# Substitutions in an antibody Fv against a Cro/CI family regulator

The target is a Cro/CI family transcriptional regulator from Enterobacterales.

Target sequence: METLKRYMASLSPKQKRAFAESCGTTINYLRKVMSTGSVIGPEICVQIEIQSGGAVSRQSLNPENWQRIWPELKGTESTTENNEV

Starting heavy (HC) and light (LC) chains, each numbered sequentially: VH: EVQLQESGPSLVKPSQTLSLTCSVTGDTIKVLNYSWIRKFPGNKLEYMGYINVLGETKYHPSLKSRISITRDTSKNQYYLQLNSVTTEDTATYYCASLSLNVWGAGTTVTVSS VL: DIVLTQSPATLSVTPGDSVSLSCRASQSIDKGLHWYQQKSHESPRLLIKYASIRESGIPSRFSGSGSGTDFTLSINSVETEDFGMYFCQQAQNRTLTFGGGTKLEIK

Folding the sequences together gives this model.
Amino acid sequence: METLKRYMASLSPKQKRAFAESCGTTINYLRKVMSTGSVIGPEICVQIEIQSGGAVSRQSLNPENWQRIWPELKGTESTTENNEV
Amino acid sequence: EVQLQESGPSLVKPSQTLSLTCSVTGDTIKVLNYSWIRKFPGNKLEYMGYINVLGETKYHPSLKSRISITRDTSKNQYYLQLNSVTTEDTATYYCASLSLNVWGAGTTVTVSS
Amino acid sequence: DIVLTQSPATLSVTPGDSVSLSCRASQSIDKGLHWYQQKSHESPRLLIKYASIRESGIPSRFSGSGSGTDFTLSINSVETEDFGMYFCQQAQNRTLTFGGGTKLEIK
């Protein structure tokens, strides 16, 4: 949740709204889950990862259950990387 | 409200580097990721890669050794470089913001002697 | 890489027919699939996002369904303006991929 808070803090108000909409959700929902620490649904977690361009991983949004939800990602959590060219 | 426009050469010789520019106008702060996509003559689309708002990139594995996506945020310009081109790189190249569903018109690049 | 297989490769129909286009993913992508239309000399046009959500301005004759690995784009009563290429695109992981496309052509 802290990674999402940090990413969102780097965005302007227009960027935050655009980001939330691209994830299939609202800025109000994202503010609520960041405030309450509530678990974000799996579909929105995936879109947060995609729409942030990898700045926020789905594993960081659901650290307790991501292996059960996305078993195909086991063994990749340490490789969110540094694939700069 | 956001517009994208590709520019660059229409003809490149084999073994050279293809360089394209994406110019962004309008409400540019809304764009969080820039993607390059190309369409081959056989109507196949290939997602080439992206650059995010933090300047981090991700490339299609088949292109990783030859591709570079960079930016100049002060000019609202994003760049594609593709090294060591062959005739198989002949395609129409698009820049896009997929999250905003905004595409450039595309620029056709022919790789030929 | 997530491979998307579209079928059929070509679909020949008469205006007014109802059709379904298939996209199958090599692994589960939940609902992380989008559908695009591309006509000759145009940029791709987003039709359906997240498997089933119609983009603003897209006619109601277009609909999407599916989850996991098996996805369908349906067009009720094809109009002459609908002929062209249709692509599925996955957005479940950061190495985005497109399907091979289905050409919808007049019979």

All structures and binding effects described here are computed predictions, not measurements.

## The LC CDR3 loop

The first variant is LC Gln92→Tyr. The glutamine rests against target Val46 and hydrogen-bonds through its backbone to target Arg58. The variant outperforms the starting design in silico and becomes the baseline. Tyrosine keeps both interactions and adds a hydrogen bond to target Glu72, probably because its ring can cover the valine while its hydroxyl reaches the acid.

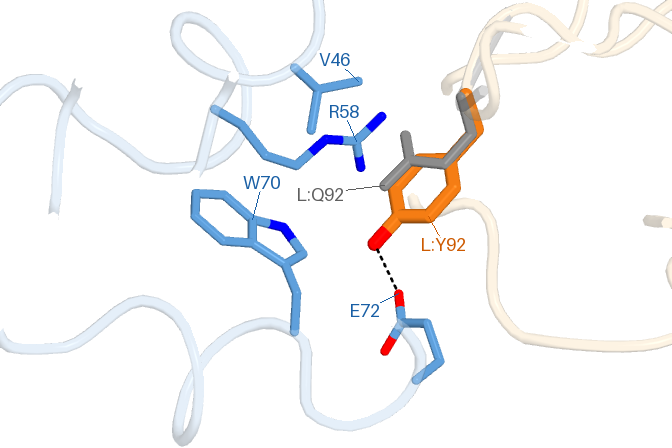
LC Gln92→Tyr near target Val46, Arg58 and Glu72, with the old side chain gray, the new one orange and target residues blue. These views use one predicted model apiece and draw its polar contacts as dashes; the description keeps to bonds found in a majority of the models.

## The HC loops

In HC Tyr50→Arg/Ser99→Tyr, the original tyrosine lies against target Gly53 and hydrogen-bonds to its backbone, while the serine only grazes target Ser22 and Gln51. In silico, the pair underperforms the baseline by a wide margin. No reliable binding mode emerges. A flat ring may suit the exposed glycine better than a flexible cation, but crowding at position 99 could also be responsible.

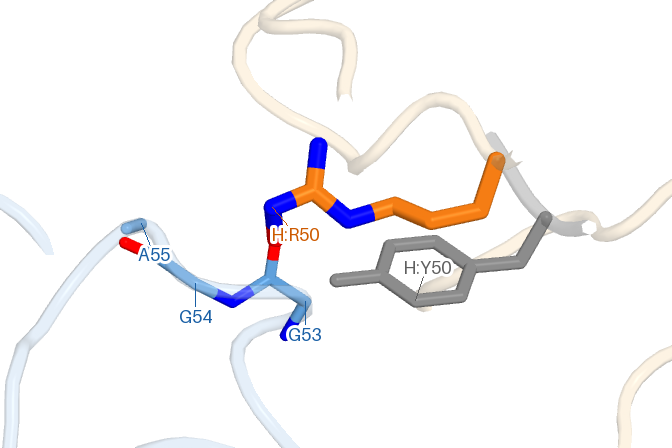
HC Tyr50→Arg beside target Gly53, Gly54 and Ala55.

HC Ile29→Gln/Glu56→Tyr replaces an isoleucine that touches target Ser12 and Lys14 and makes a backbone hydrogen bond to target Gln15. The glutamate skims target Gly53, Gly54 and Ala55. This variant greatly underperforms in silico. Its placement is too uncertain for contacts to explain why.

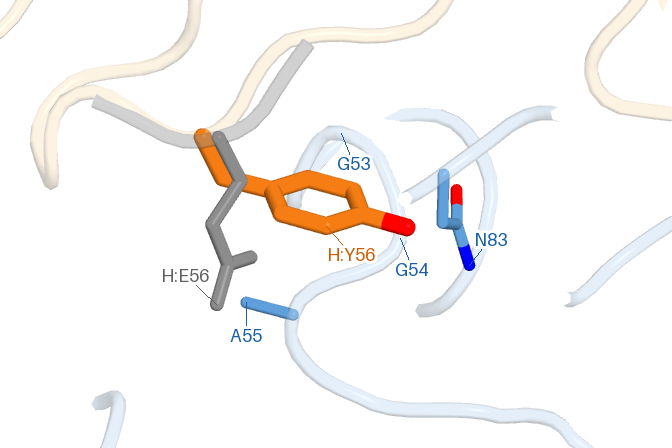
HC Glu56→Tyr, overlaid on the baseline pose, near target Gly53, Gly54, Ala55 and Asn83.

HC Asn52→Tyr enlarges another residue that contacts target Gly53 and hydrogen-bonds to its backbone. The substitution underperforms in silico. The ring spreads over target Ile50 through Gly53 and bonds to the Ile50 backbone instead. Meanwhile HC Ile29, Asn33 and Tyr50 lose their hydrogen bonds to the target, suggesting that the added bulk disturbs the surrounding polar network.

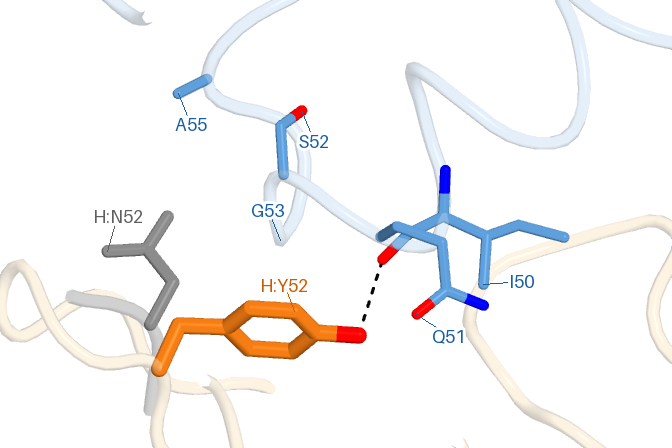
HC Asn52→Tyr beside target Ile50, Gln51, Ser52 and Gly53.

HC Lys30→Thr/Leu54→Ile changes a lysine lying against target Lys14 and a leucine that brushes target Tyr7, Ser10 and Ala55. Together they underperform the baseline in silico. Thr30 touches target Lys14 and Ala18, Ile54 remains peripheral, and HC Ser99 gains a hydrogen bond to target Gln51. These contacts offer no clear reason for the decline.

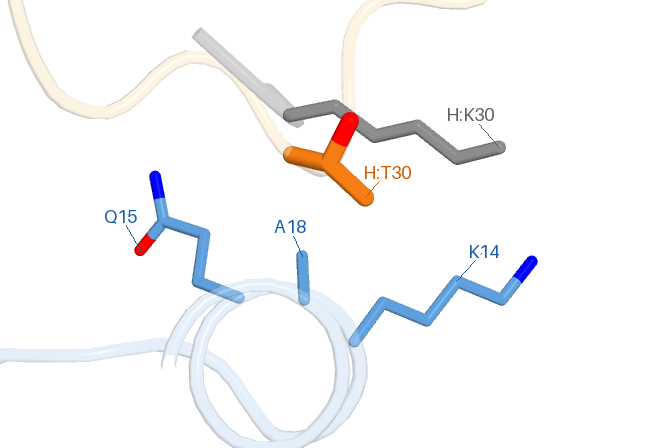
HC Lys30→Thr near target Lys14, Gln15 and Ala18.

HC Leu54→Tyr/Ser99→Asn alters the same loosely engaged leucine, along with the serine near target Ser22 and Gln51. This combination outperforms the baseline in silico, and both substitutions are carried forward. Tyr54 settles against target Tyr7 and Ala55, while Asn99 makes only glancing contact and HC Tyr50 loses its bond to target Gly53. Aromatic packing is a plausible source of the gain, though the two substitutions are not separated.

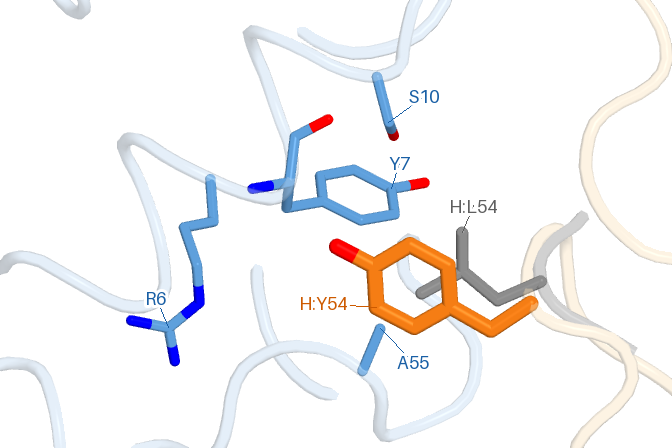
HC Leu54→Tyr near target Arg6, Tyr7, Ser10 and Ala55.

## LC CDR3 and the HC contacts

In LC Asn93→Met/Arg94→Ser, the asparagine hardly reaches target Ile50 and Arg58, whereas the arginine leans on target Glu49 and Gly54. The variant roughly matches the baseline in silico and is not kept. Ser94 gives up most of the arginine's contact, but Met93 meets target Leu73 and LC Tyr92 lies closer against target Glu72. The gains and losses may cancel.

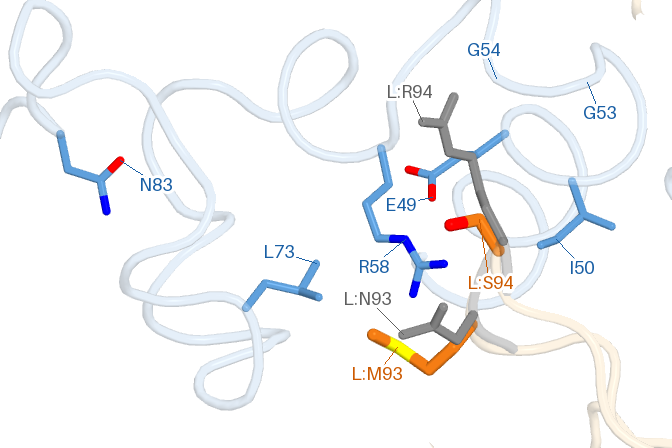
LC Asn93→Met/Arg94→Ser near target Glu49, Ile50, Gly54, Arg58 and Leu73.

HC Asp27→Gln/Asn99→Glu replaces an aspartate salt-bridged to target Lys14 and an asparagine that skirts target Ala18, Ser22 and Gln51. The result underperforms severely in silico. The binder shifts, with Gln27 hydrogen-bonding to target Gln15 and Glu99 to target Tyr7, and HC Ile29 loses its hold on target Lys14 and Gln15. Removing the salt bridge may release an anchor, although the new charge at 99 could also drive the movement.

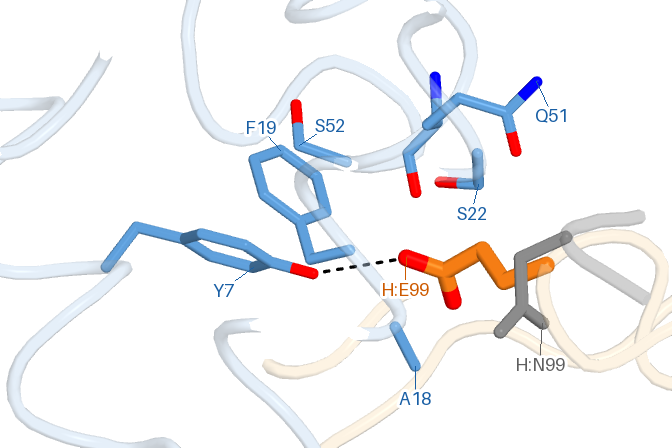
HC Asn99→Glu near target Tyr7, Phe19, Ser22 and Gln51.

LC Tyr92→Asp exchanges the residue that engages target Val46, Arg58 and Glu72. On its own, it underperforms the baseline heavily in silico. The complex has no dependable predicted arrangement. Aspartate probably covers the valine poorly and, unlike glutamine or tyrosine, brings negative charge toward target Glu72.

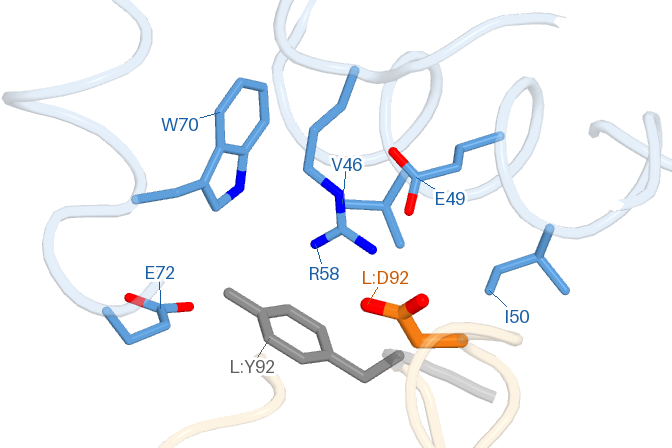
LC Tyr92→Asp, overlaid on the baseline pose, near target Val46, Arg58 and Glu72.

HC Ile29→Asn/Asn52→Gln changes the isoleucine against target Lys14 and Gln15 and the asparagine bonded to target Gly53. In silico, this variant strongly underperforms. Asn29 retains only the Lys14 contact, and Gln52 bonds to the backbone of target Ser52 instead. The bond from HC Asn33 to target Gln51 disappears, as it does with Tyr52. Position 52 may therefore need a short side chain, though position 29 could share the blame.

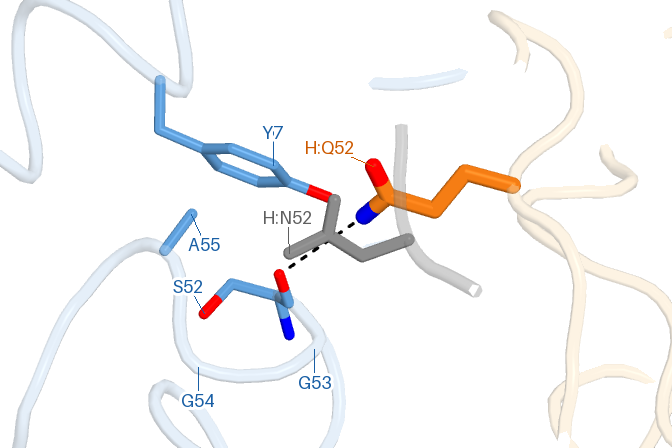
HC Asn52→Gln near target Ser52, Gly53 and Ala55.

HC Leu32→Asn/LC Arg94→His replaces a leucine nestled against target Gln15 and Phe19 and the arginine on target Glu49 and Gly54. The pair underperforms drastically in silico. The binder cannot be placed with confidence. Since an earlier variant tolerates losing Arg94, a polar amide beside the phenylalanine is the likelier problem, but histidine is not tested alone.

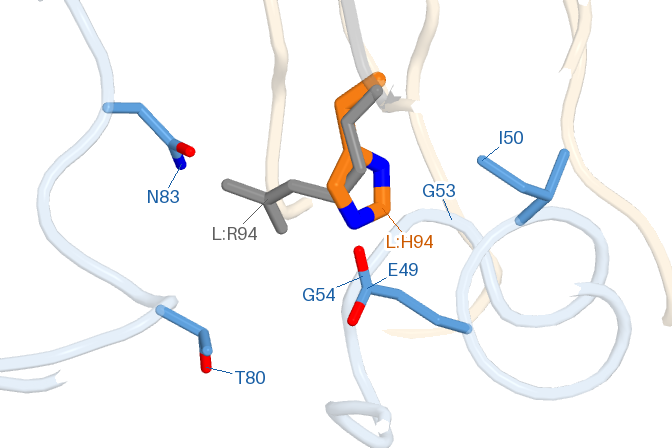
LC Arg94→His, overlaid on the baseline pose, near target Glu49, Ile50 and Gly54.

## The CDR1 loops

HC Lys30→Asp/LC Lys31→Arg changes an HC lysine that contacts target Lys14 and Ala18 and an LC lysine that scarcely reaches target Glu43. The variant outperforms the baseline in silico and replaces it. Arg31 forms a salt bridge with Glu43, while Asp30 lies against Lys14 without forming one. HC Ile29 and Val31 gain backbone hydrogen bonds to target Ser12 and Gln15, respectively, and HC Leu32 reaches target Leu11. Better charge matching at either site, or both, may explain the improvement.

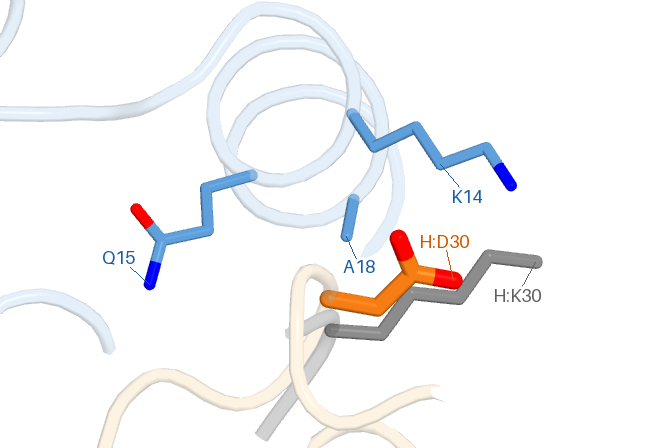
HC Lys30→Asp near target Lys14, Gln15 and Ala18.

LC Gly32→Leu adds a side chain where glycine makes no consistent target contact. In silico, it underperforms by a large margin. Leucine meets target Val46 and Gln47, but HC Ile29 and Val31 lose their newly gained hydrogen bonds, and Ile29 leaves target Lys14. The leucine may act as a wedge, making local contact at the expense of the HC's fit.

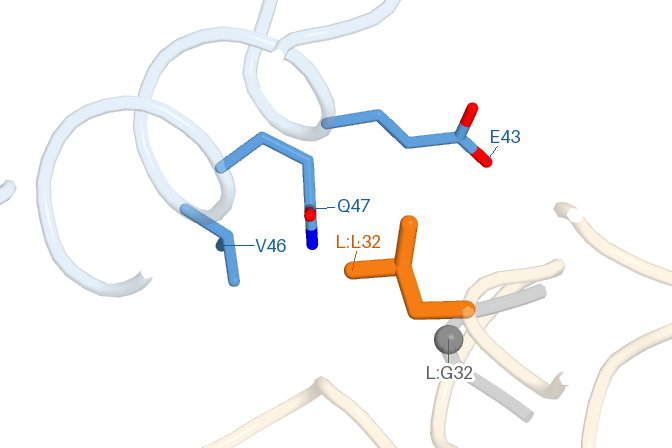
LC Gly32→Leu near target Glu43, Val46 and Gln47.

## The HC CDR2 loop

HC Tyr54→Val/Glu56→Ile replaces the ring on target Tyr7 and Ala55 and a glutamate that now touches target Asn82. This pair greatly underperforms the baseline in silico. Ile56 contacts target Ala55, but Val54 merely brushes target Ser10. HC Val53 leaves target Tyr7, and HC Asn52 switches its bond from target Gly53 to Ser52. The loop appears to lose its seating, to which either substitution could contribute.

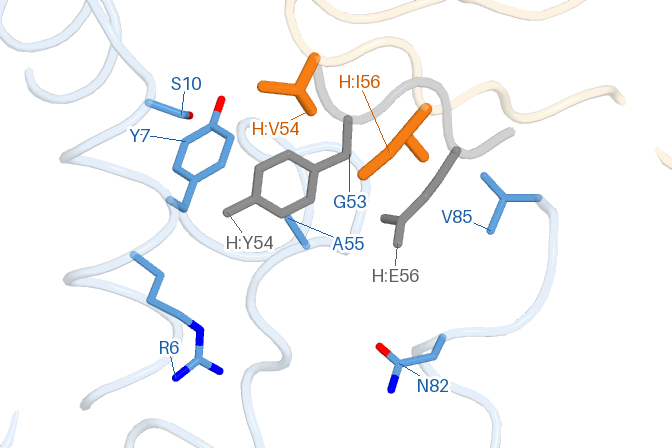
HC Tyr54→Val/Glu56→Ile near target Tyr7, Ser10, Ala55 and Asn82.

HC Tyr54→Ile changes only the residue resting on target Tyr7 and Ala55. It underperforms the baseline in silico. Isoleucine just grazes target Ser10 and Ala55, and HC Leu32 loses contact with target Gln15. Leucine, valine and isoleucine all engage this patch poorly, which suggests that it takes the reach and flat face of a ring.

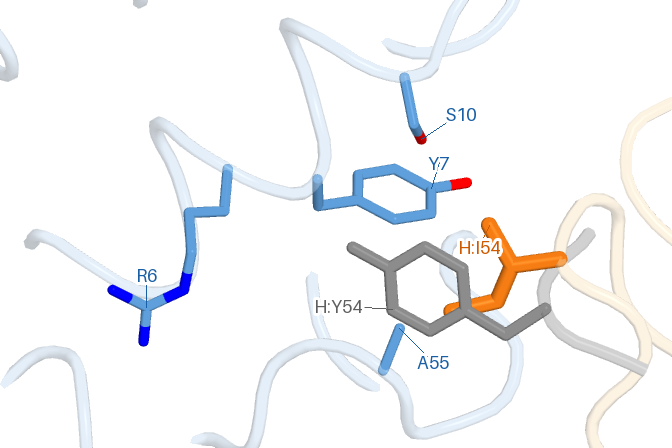
HC Tyr54→Ile near target Tyr7, Ser10 and Ala55.

## The whole interface

The best design carries HC Lys30→Asp/Leu54→Tyr/Ser99→Asn and LC Lys31→Arg/Gln92→Tyr. It far outperforms the starting design in silico, with a confidently predicted interface.

Final sequences: VH: EVQLQESGPSLVKPSQTLSLTCSVTGDTIDVLNYSWIRKFPGNKLEYMGYINVYGETKYHPSLKSRISITRDTSKNQYYLQLNSVTTEDTATYYCASLNLNVWGAGTTVTVSS VL: DIVLTQSPATLSVTPGDSVSLSCRASQSIDRGLHWYQQKSHESPRLLIKYASIRESGIPSRFSGSGSGTDFTLSINSVETEDFGMYFCQQAYNRTLTFGGGTKLEIK

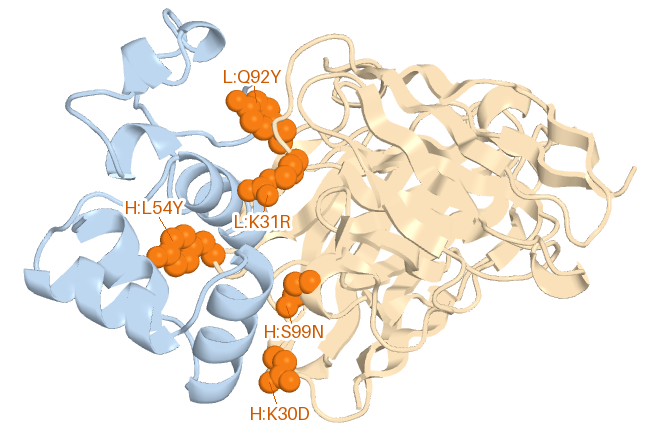
The final complex, with the target pale blue, the binder pale orange and side chains that differ from the start as orange spheres.

The predictions favor tyrosine at LC 92, spanning target Val46 and Glu72, and at HC 54, covering target Tyr7 and Ala55. They also favor complementary charges, with HC Asp27 and Asp30 near target Lys14 and LC Arg31 opposite target Glu43, although these are only tested in paired substitutions. The preferred design keeps hydrophobic HC Ile29 against target Lys14 and HC Leu32 against target Leu11 and Phe19. HC Asn33, Tyr50 and the compact Asn52 supply hydrogen bonds to the target backbone at Gln51 and Gly53.

The predictions argue against an acid at LC 92, aliphatic replacements for HC Tyr54, and added bulk at HC 52 or LC 32. At those last two positions, new local contacts come at the cost of hydrogen bonds elsewhere, so the fit of both chains appears to matter more than filling any one gap.